Side-chain changes in a minibinder against a DUF721 domain-containing protein

The target is a DUF721 domain-containing protein from Candidatus Kryptonia.

Target sequence: MRKKGPTLLGEVLIELLKELGIEHKVKEEMALSCWGEVVGPYIARVSFAERVENGVLYVKVENPSWKHHLFMLRREIIKKINDHLKSNAIKEIVFIDVGQNFKNKV

Starting binder: DREEAREAARRLIRRMKRRARRKGEAFEEAFEEIREEIEEELEEAEDDEEEREELRLQLKMLSQAEKWFKSYQRKYLRLIRRFERRVLR

Here is the predicted structure of the unmutated complex.
Amino acid sequence: MRKKGPTLLGEVLIELLKELGIEHKVKEEMALSCWGEVVGPYIARVSFAERVENGVLYVKVENPSWKHHLFMLRREIIKKINDHLKSNAIKEIVFIDVGQNFKNKV
Amino acid sequence: DREEAREAARRLIRRMKRRARRKGEAFEEAFEEIREEIEEELEEAEDDEEEREELRLQLKMLSQAEKWFKSYQRKYLRLIRRFERRVLR
Repeated sequence: MRKKGPTLLGEVLIELLKELGIEHKVKEEMALSCWGEVVGPYIARVSFAERVENGVLYVKVENPSWKHHLFMLRREIIKKINDHLKSNAIKEIVFIDVGQNFKNKV
Repeated sequence: DREEAREAARRLIRRMKRRARRKGEAFEEAFEEIREEIEEELEEAEDDEEEREELRLQLKMLSQAEKWFKSYQRKYLRLIRRFERRVLR
């Protein structure tokens, strides 16, 4: 028996996650965990990926100025997230302004 | 009577626990087998960076799945134990 190749192994992994009923939760966690890597350290200091629901990524943002800036970039960010995960799991980002709840000082 | 019903309930609960553990063991074995295959392919994909990135993503996904599965199984076994305490009270 020889090697399976990346595509076949990926299909087997996905089928296993489906059998366990956890595929959705695993993909949600992966999308959340890649936020900082995708947007970079400066944006990661002023934002926090909170949850994913039905393909919508909810991101808390420090202030309205950053919220507006990130909203203007959201399509590019969605593409980067999905390219990073090799999926189309994220369809939209909702930015939530939480004011001074973030302690993002340099 | 009541004591006979309690004995039957004890047997049922023991079977539920045993089945849950055996199923968990089977999935843990499957996780390990897939991990070994991915790691072997990663070693053989030395010069193909696109293939290596795909395999690394699969390992990350597998690690998340293992974490969730272990947490889920602990919660399920706790639920069975809670059910046991209610039935055998």

All structures here are computed, and every effect on binding is a prediction drawn from them rather than a measurement.

1. The binder's first helix receives leucine in place of Ile34, which touches the target's Val12 and Leu16, and tyrosine in place of Ile38, which grazes its Leu9. With these changes, the binder is predicted to bind more avidly, and this becomes the baseline. Leu34 meets the target's Val12 and Leu13, while Tyr38 lies against Leu9 and hydrogen-bonds to its backbone. That bond plausibly helps, though neither change is tested alone.

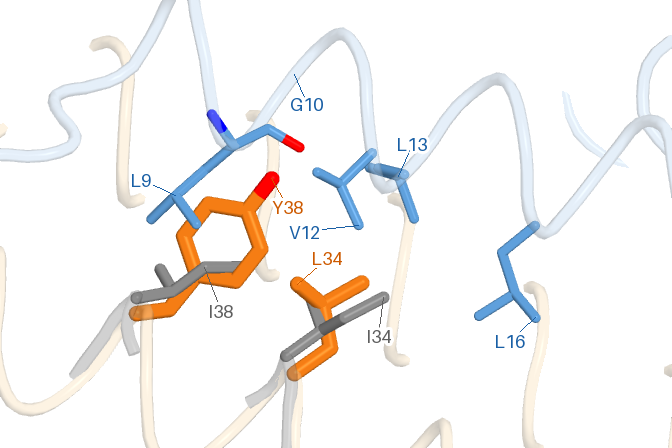
Leucine in place of Ile34 and tyrosine in place of Ile38, with old side chains gray, new ones orange, and target residues, including Leu9, Val12 and Leu13, blue. Only one of the repeated predictions is pictured each time, with dashes for its possible hydrogen bonds; the text goes by what most predictions agree on, which may be fewer bonds.

2. Arginine goes in place of Leu34, and threonine in place of Leu57, a second-helix residue touching the target's Leu85. The prediction reads as a large loss in affinity, and the baseline stands. No reliable bound arrangement emerges, perhaps because both changes bring polar groups to hydrophobic contacts.

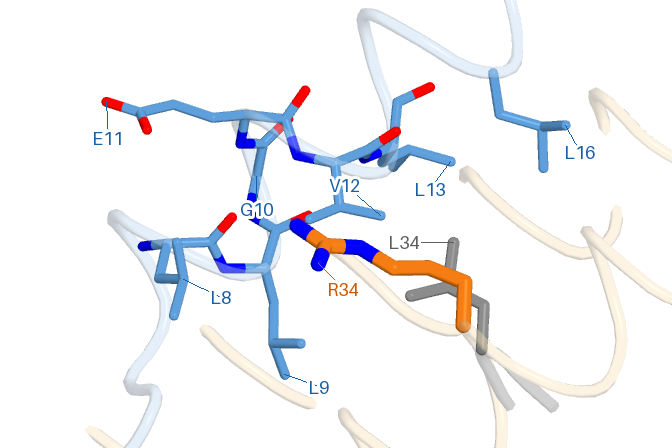
Arginine in place of Leu34, overlaid on the earlier pose near the target's Val12 and Leu13.

3. Tyrosine is tried in place of Glu37, which touches the target's Leu9 and forms a salt bridge with its Lys4. In its presence, modelled binding appears diminished, so glutamate stays. Tyr37 only brushes Leu9, and losing the charge pair probably loosens the hold on the target's N-terminal loop.

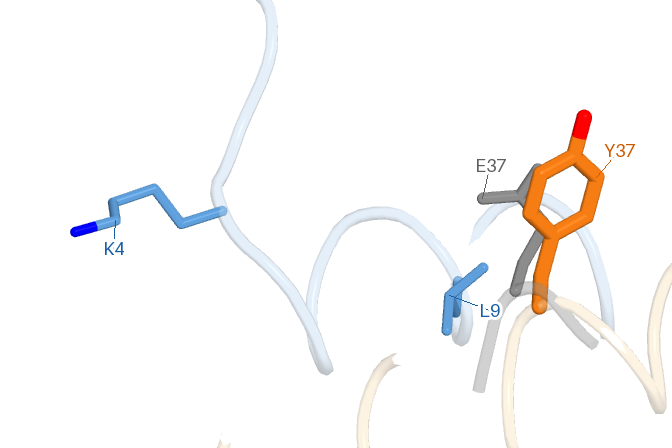
Tyrosine in place of Glu37, beside the target's Lys4 and Leu9.

4. This step puts aspartate in place of Phe27, which contacts the target's Leu16, Glu19 and Leu20, and glutamate in place of Leu55, which rests on its Pro6. The binder ends up binding far worse in the prediction, and both are dropped. Its placement becomes uncertain; either carboxylate could be costly to bury against nonpolar surface.

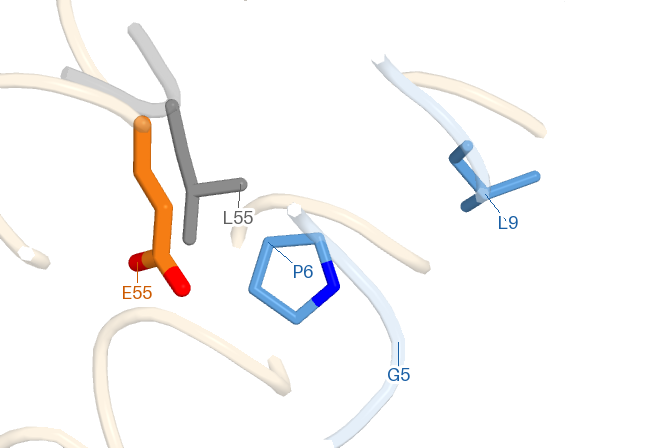
Glutamate in place of Leu55, near the target's Gly5, Pro6 and Leu9.

5. Histidine goes in place of Lys60, which touches the target's Met30, and valine in place of Met61, which reaches its Leu13, Leu17 and Met30. Predicted binding goes down sharply, and neither is kept. The complex cannot be modelled with confidence. Valine may be too short for this hydrophobic patch, although histidine could share the blame.

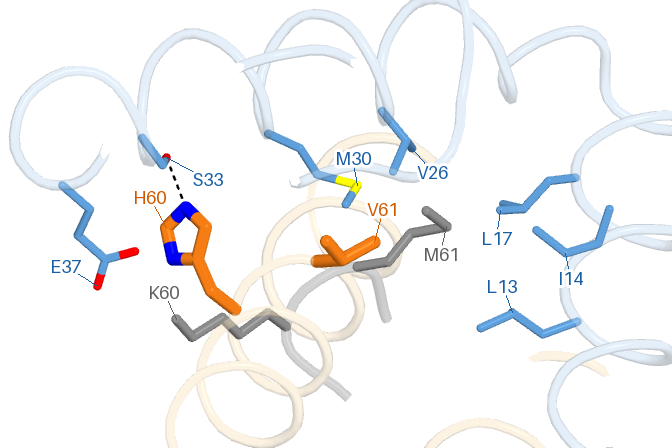
Valine in place of Met61 and histidine in place of Lys60, near the target's Leu13, Leu17 and Met30.

6. Valine is introduced in place of Leu55, the partner of the target's Pro6, and isoleucine in place of Met61. The binder is expected to bind far less avidly, leaving the baseline unchanged. No dependable pose is found. Both replacements are hydrophobic but branch close to the backbone, suggesting that reach and shape matter here.

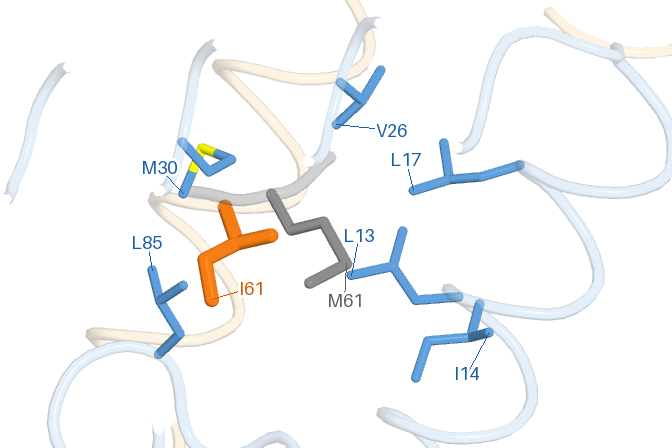
Isoleucine in place of Met61, near the target's Leu13, Leu17 and Met30.

7. Tryptophan goes in place of Tyr38, which bonds to the target's Leu9 backbone, and methionine in place of Gln58, which bonds to the backbone of its Pro6 and Gly10. The predicted result is a large loss in affinity, and the pair is discarded. The binder finds no convincing position, possibly because the groups making those hydrogen bonds are gone.

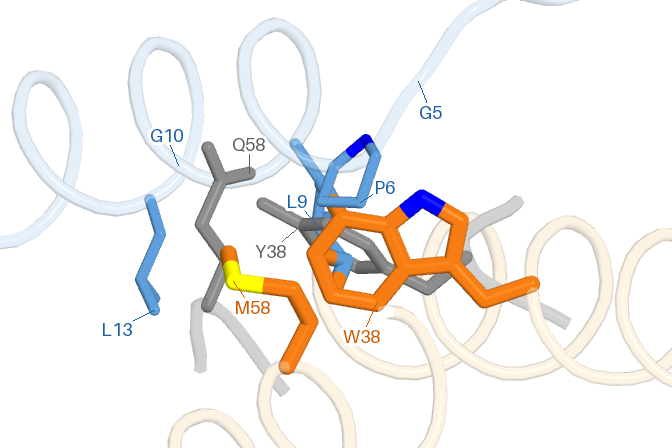
Tryptophan in place of Tyr38 and methionine in place of Gln58, near the target's Pro6, Leu9 and Gly10.

8. Glycine is tried in place of Ala65, which lightly touches the target's Leu17, Ile22 and Val26. Modelled binding appears enhanced, and Gly65 joins the baseline. Its own contacts remain faint, but the binder's Trp68 now reaches the target's Val26, and Ala30 meets its Leu16. Removing the methyl group may let the helices settle closer to the target.

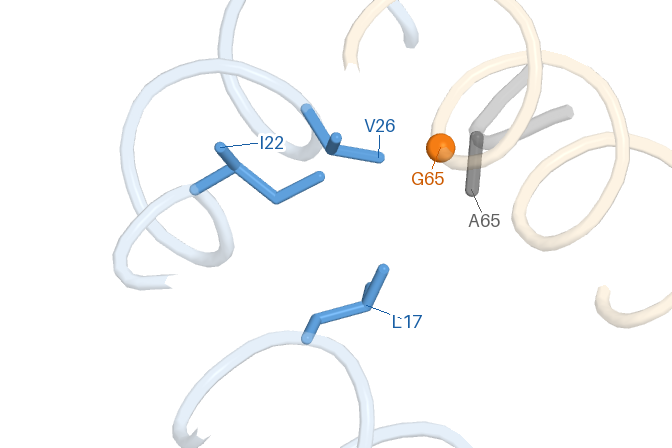
Glycine in place of Ala65, facing the target's Leu17, Ile22 and Val26.

9. Lysine goes in place of Glu44, which skims the target's Lys3, and alanine in place of Leu55, over its Pro6. The binder ends up with far worse predicted binding, so neither is retained. The bound geometry is unresolved. Alanine could leave Pro6 uncovered, and lysine could be repelled by the target's basic N-terminus.

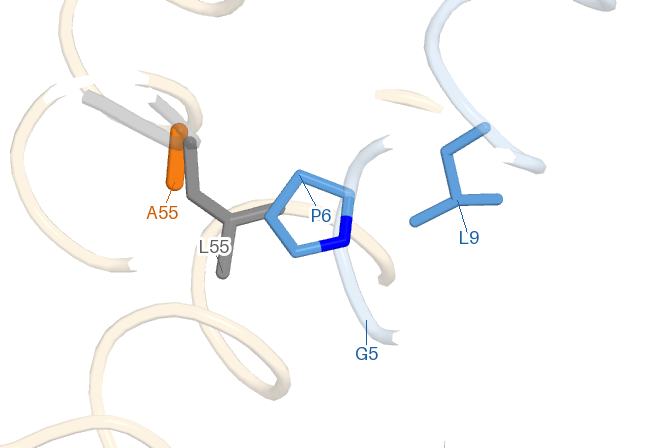
Alanine in place of Leu55, near the target's Gly5, Pro6 and Leu9.

10. Methionine returns in place of the backbone-bonding Gln58, now with valine in place of Leu62, which touches the target's Leu13. Computed binding goes down, and the baseline holds. Val62 still meets Leu13, but Met58 merely grazes it and makes neither of glutamine's hydrogen bonds. Together with step 7, this suggests that the amide matters.

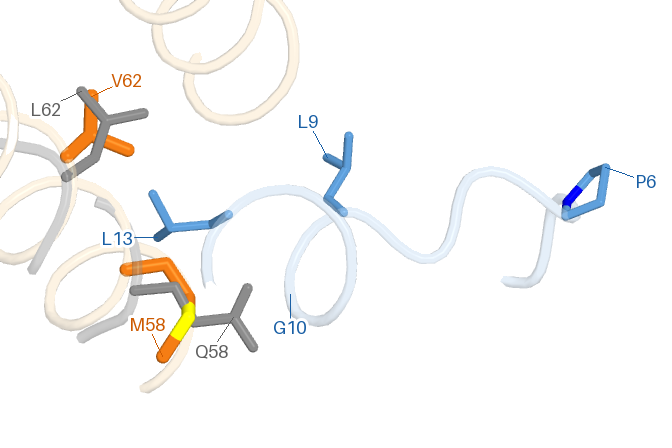
Methionine in place of Gln58 and valine in place of Leu62, near the target's Pro6, Gly10 and Leu13.

11. Isoleucine goes in place of Gln64, which touches the target's Met30, and arginine in place of Lys70, which has no lasting target contact. The binder is predicted to bind more avidly, and both enter the baseline. Ile64 spans the target's Val26, Glu29 and Met30, while the binder's Lys67 gains a salt bridge and Trp68 a hydrogen bond to that Glu29. Arg70 makes no steady contact, so isoleucine's broader nonpolar fit is the likelier, though unisolated, cause.

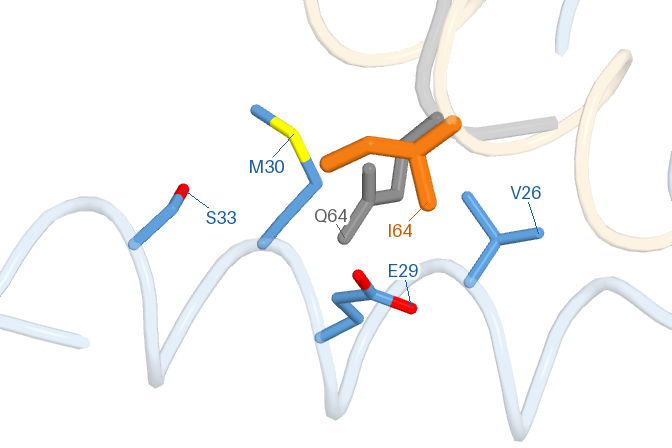
Isoleucine in place of Gln64, beside the target's Val26, Glu29 and Met30.

12. Tyrosine is tried in place of Phe31, which lies against the target's Leu16 and Leu20. The prediction points to a loss in affinity, and phenylalanine stays. Tyr31 holds no stable contact, suggesting that the added hydroxyl is poorly accommodated among these leucines.

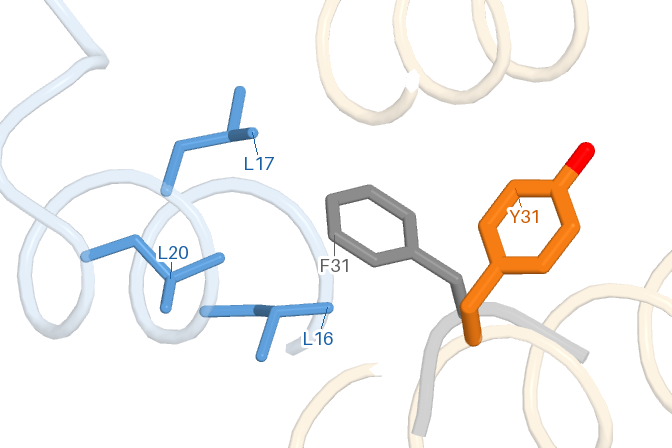
Tyrosine in place of Phe31, near the target's Leu16, Leu17 and Leu20.

13. Phenylalanine goes in place of Leu34, which meets the target's Val12 and Leu13, and tryptophan in place of Leu55, on its Pro6. Predicted binding appears diminished, and both leucines remain. Phe34 additionally reaches the target's Leu16, and Trp55 its Lys4, Gly5 and Leu9, but the binder's Glu41 loses its Lys4 contact and its bond to Gly5. The added bulk may disturb the fit around that loop.

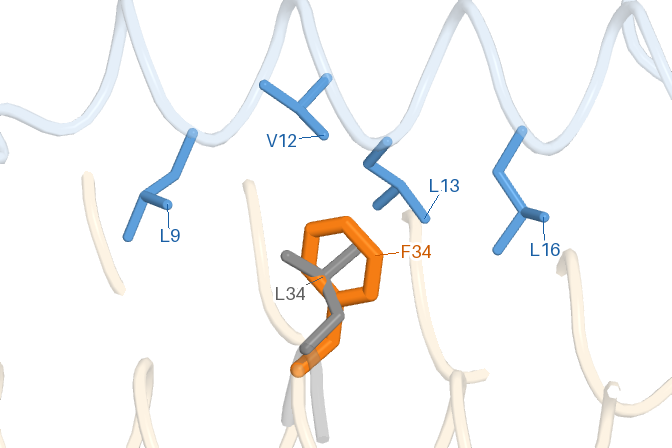
Phenylalanine in place of Leu34, beside the target's Val12, Leu13 and Leu16.

14. Alanine is put in place of Phe69, which touches the target's Leu20. The binder ends up with predicted binding about as good as before, and the baseline keeps phenylalanine. Ala69 only skirts the target's Leu20 and Ile22, so the ring seems to contribute little.

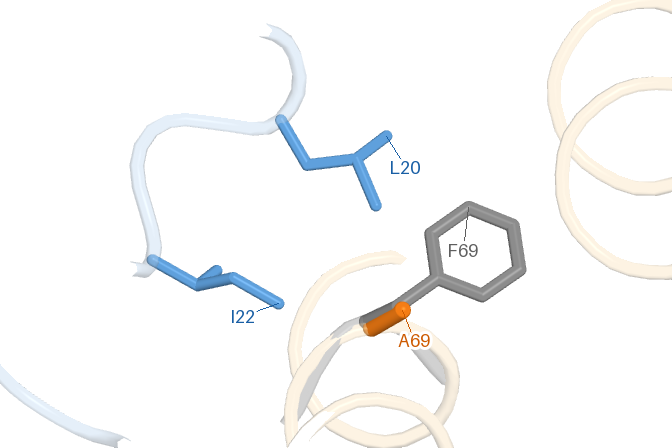
Alanine in place of Phe69, near the target's Leu20 and Ile22.

15. Aspartate goes in place of both Glu41, which touches the target's Lys3, Lys4 and Leu9 and bonds to the backbone of Lys4 and Gly5, and Glu44, which skims Lys3. Predicted binding stays about level, and the glutamates are retained. Asp41 preserves the backbone bonds and Asp44 rests against Lys3, so shorter acids apparently serve as well.

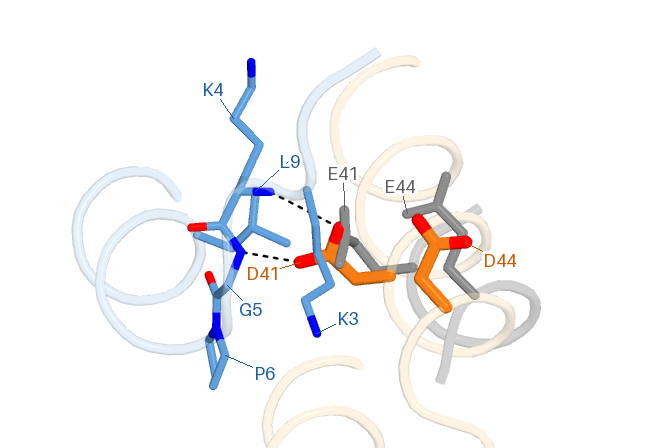
Aspartate in place of Glu41 and Glu44, beside the target's Lys3, Lys4 and Gly5.

16. Glutamine goes in place of Leu34, beside the target's Val12 and Leu13, and alanine in place of the loop-binding Glu41. The binder is expected to bind far less avidly, and both are set aside. No trustworthy complex results. A polar group at a hydrophobic site, the loss of backbone hydrogen bonds, or both could be responsible.

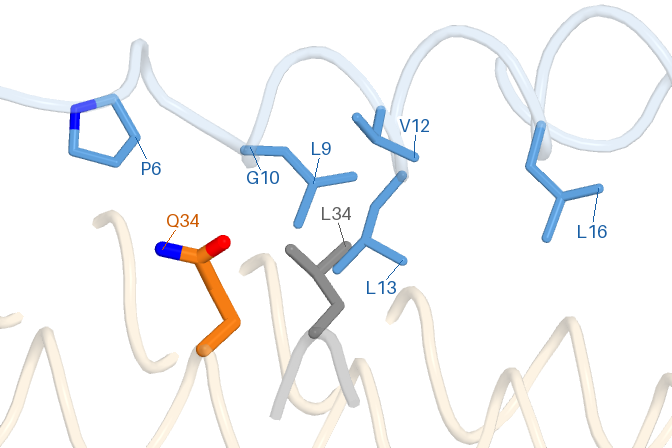
Glutamine in place of Leu34, near the target's Val12, Leu13 and Leu16.

17. Phenylalanine goes in place of Ala30, which touches the target's Leu16, and proline in place of Glu54, which touches its Pro6 and forms a salt bridge with its Lys86. Computed affinity falls, and the baseline is unchanged. Phe30 still meets Leu16, but Pro54 has no steady partner, and the binder's Glu51 leaves Pro6. Proline removes the charge and may also distort the helix.

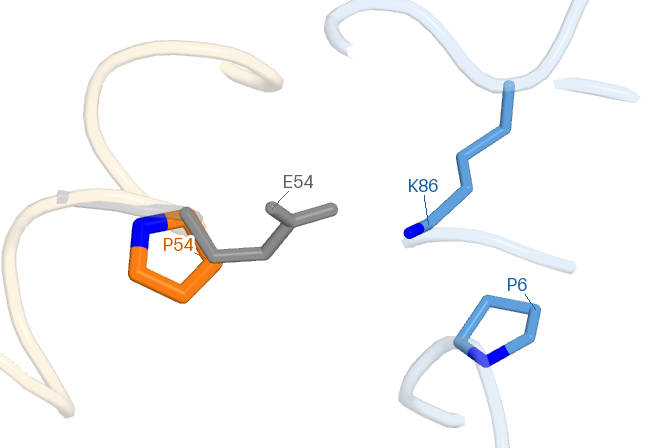
Proline in place of Glu54, near the target's Pro6 and Lys86.

18. Alanine goes in place of Phe27, which contacts the target's Leu16, Glu19 and Leu20, and arginine in place of Lys60, on its Met30. Modelled binding appears enhanced, and both are kept. Ala27 retains only Leu20, whereas Arg60 keeps Met30 and adds a hydrogen bond to the target's Ser33 and a salt bridge to the target's Glu37. These polar contacts plausibly explain the gain, though the changes are not separated.

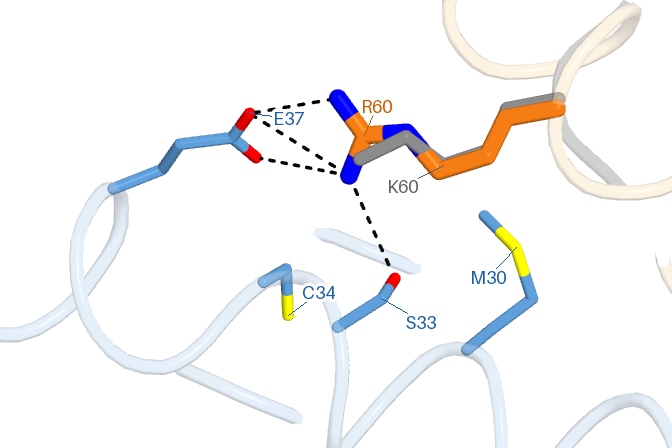
Arginine in place of Lys60, beside the target's Met30, Ser33 and Glu37.

The best design is that of step 18, which carries Ala27, Leu34, Tyr38, Arg60, Ile64, Gly65 and Arg70. It is predicted to bind far better than the starting binder, with a confidently modelled interface.

Final binder: DREEAREAARRLIRRMKRRARRKGEAAEEAFEELREEYEEELEEAEDDEEEREELRLQLRMLSIGEKWFRSYQRKYLRLIRRFERRVLR

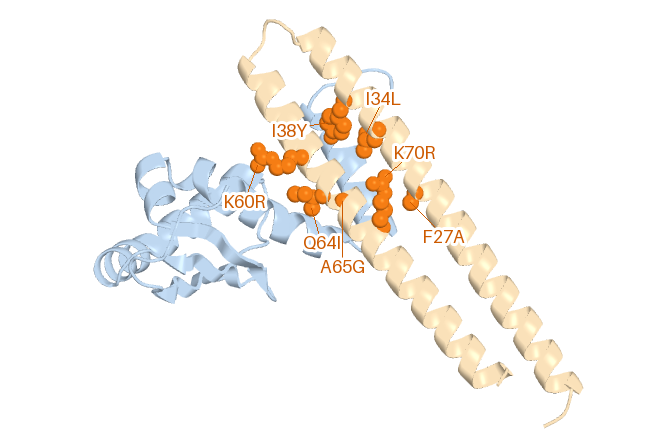
The final complex, with the target pale blue, the binder pale orange, and side chains that differ from the start as orange spheres.

The predictions favor a closely fitted hydrophobic core: binder Phe31, Leu34, Met61 and Ile64 against the target's helical surface from Val12 to Met30, Leu55 on its Pro6, and glycine at binder position 65. Around this core, they favor Tyr38, Gln58 and an acid at position 41 facing the backbone of the target's N-terminal stretch. They also favor complementary charges, with binder Glu37, Glu54, Arg60 and Lys67 meeting the target's Lys4, Lys86, Glu37 and Glu29, respectively. The rings at binder positions 27 and 69 appear dispensable.

The predictions disfavor tyrosine at binder positions 31 and 37. Judging from paired changes only, they also disfavor polar or aromatic residues at 34, departures from leucine at 55, valine or isoleucine at 61, methionine at 58 and proline at 54.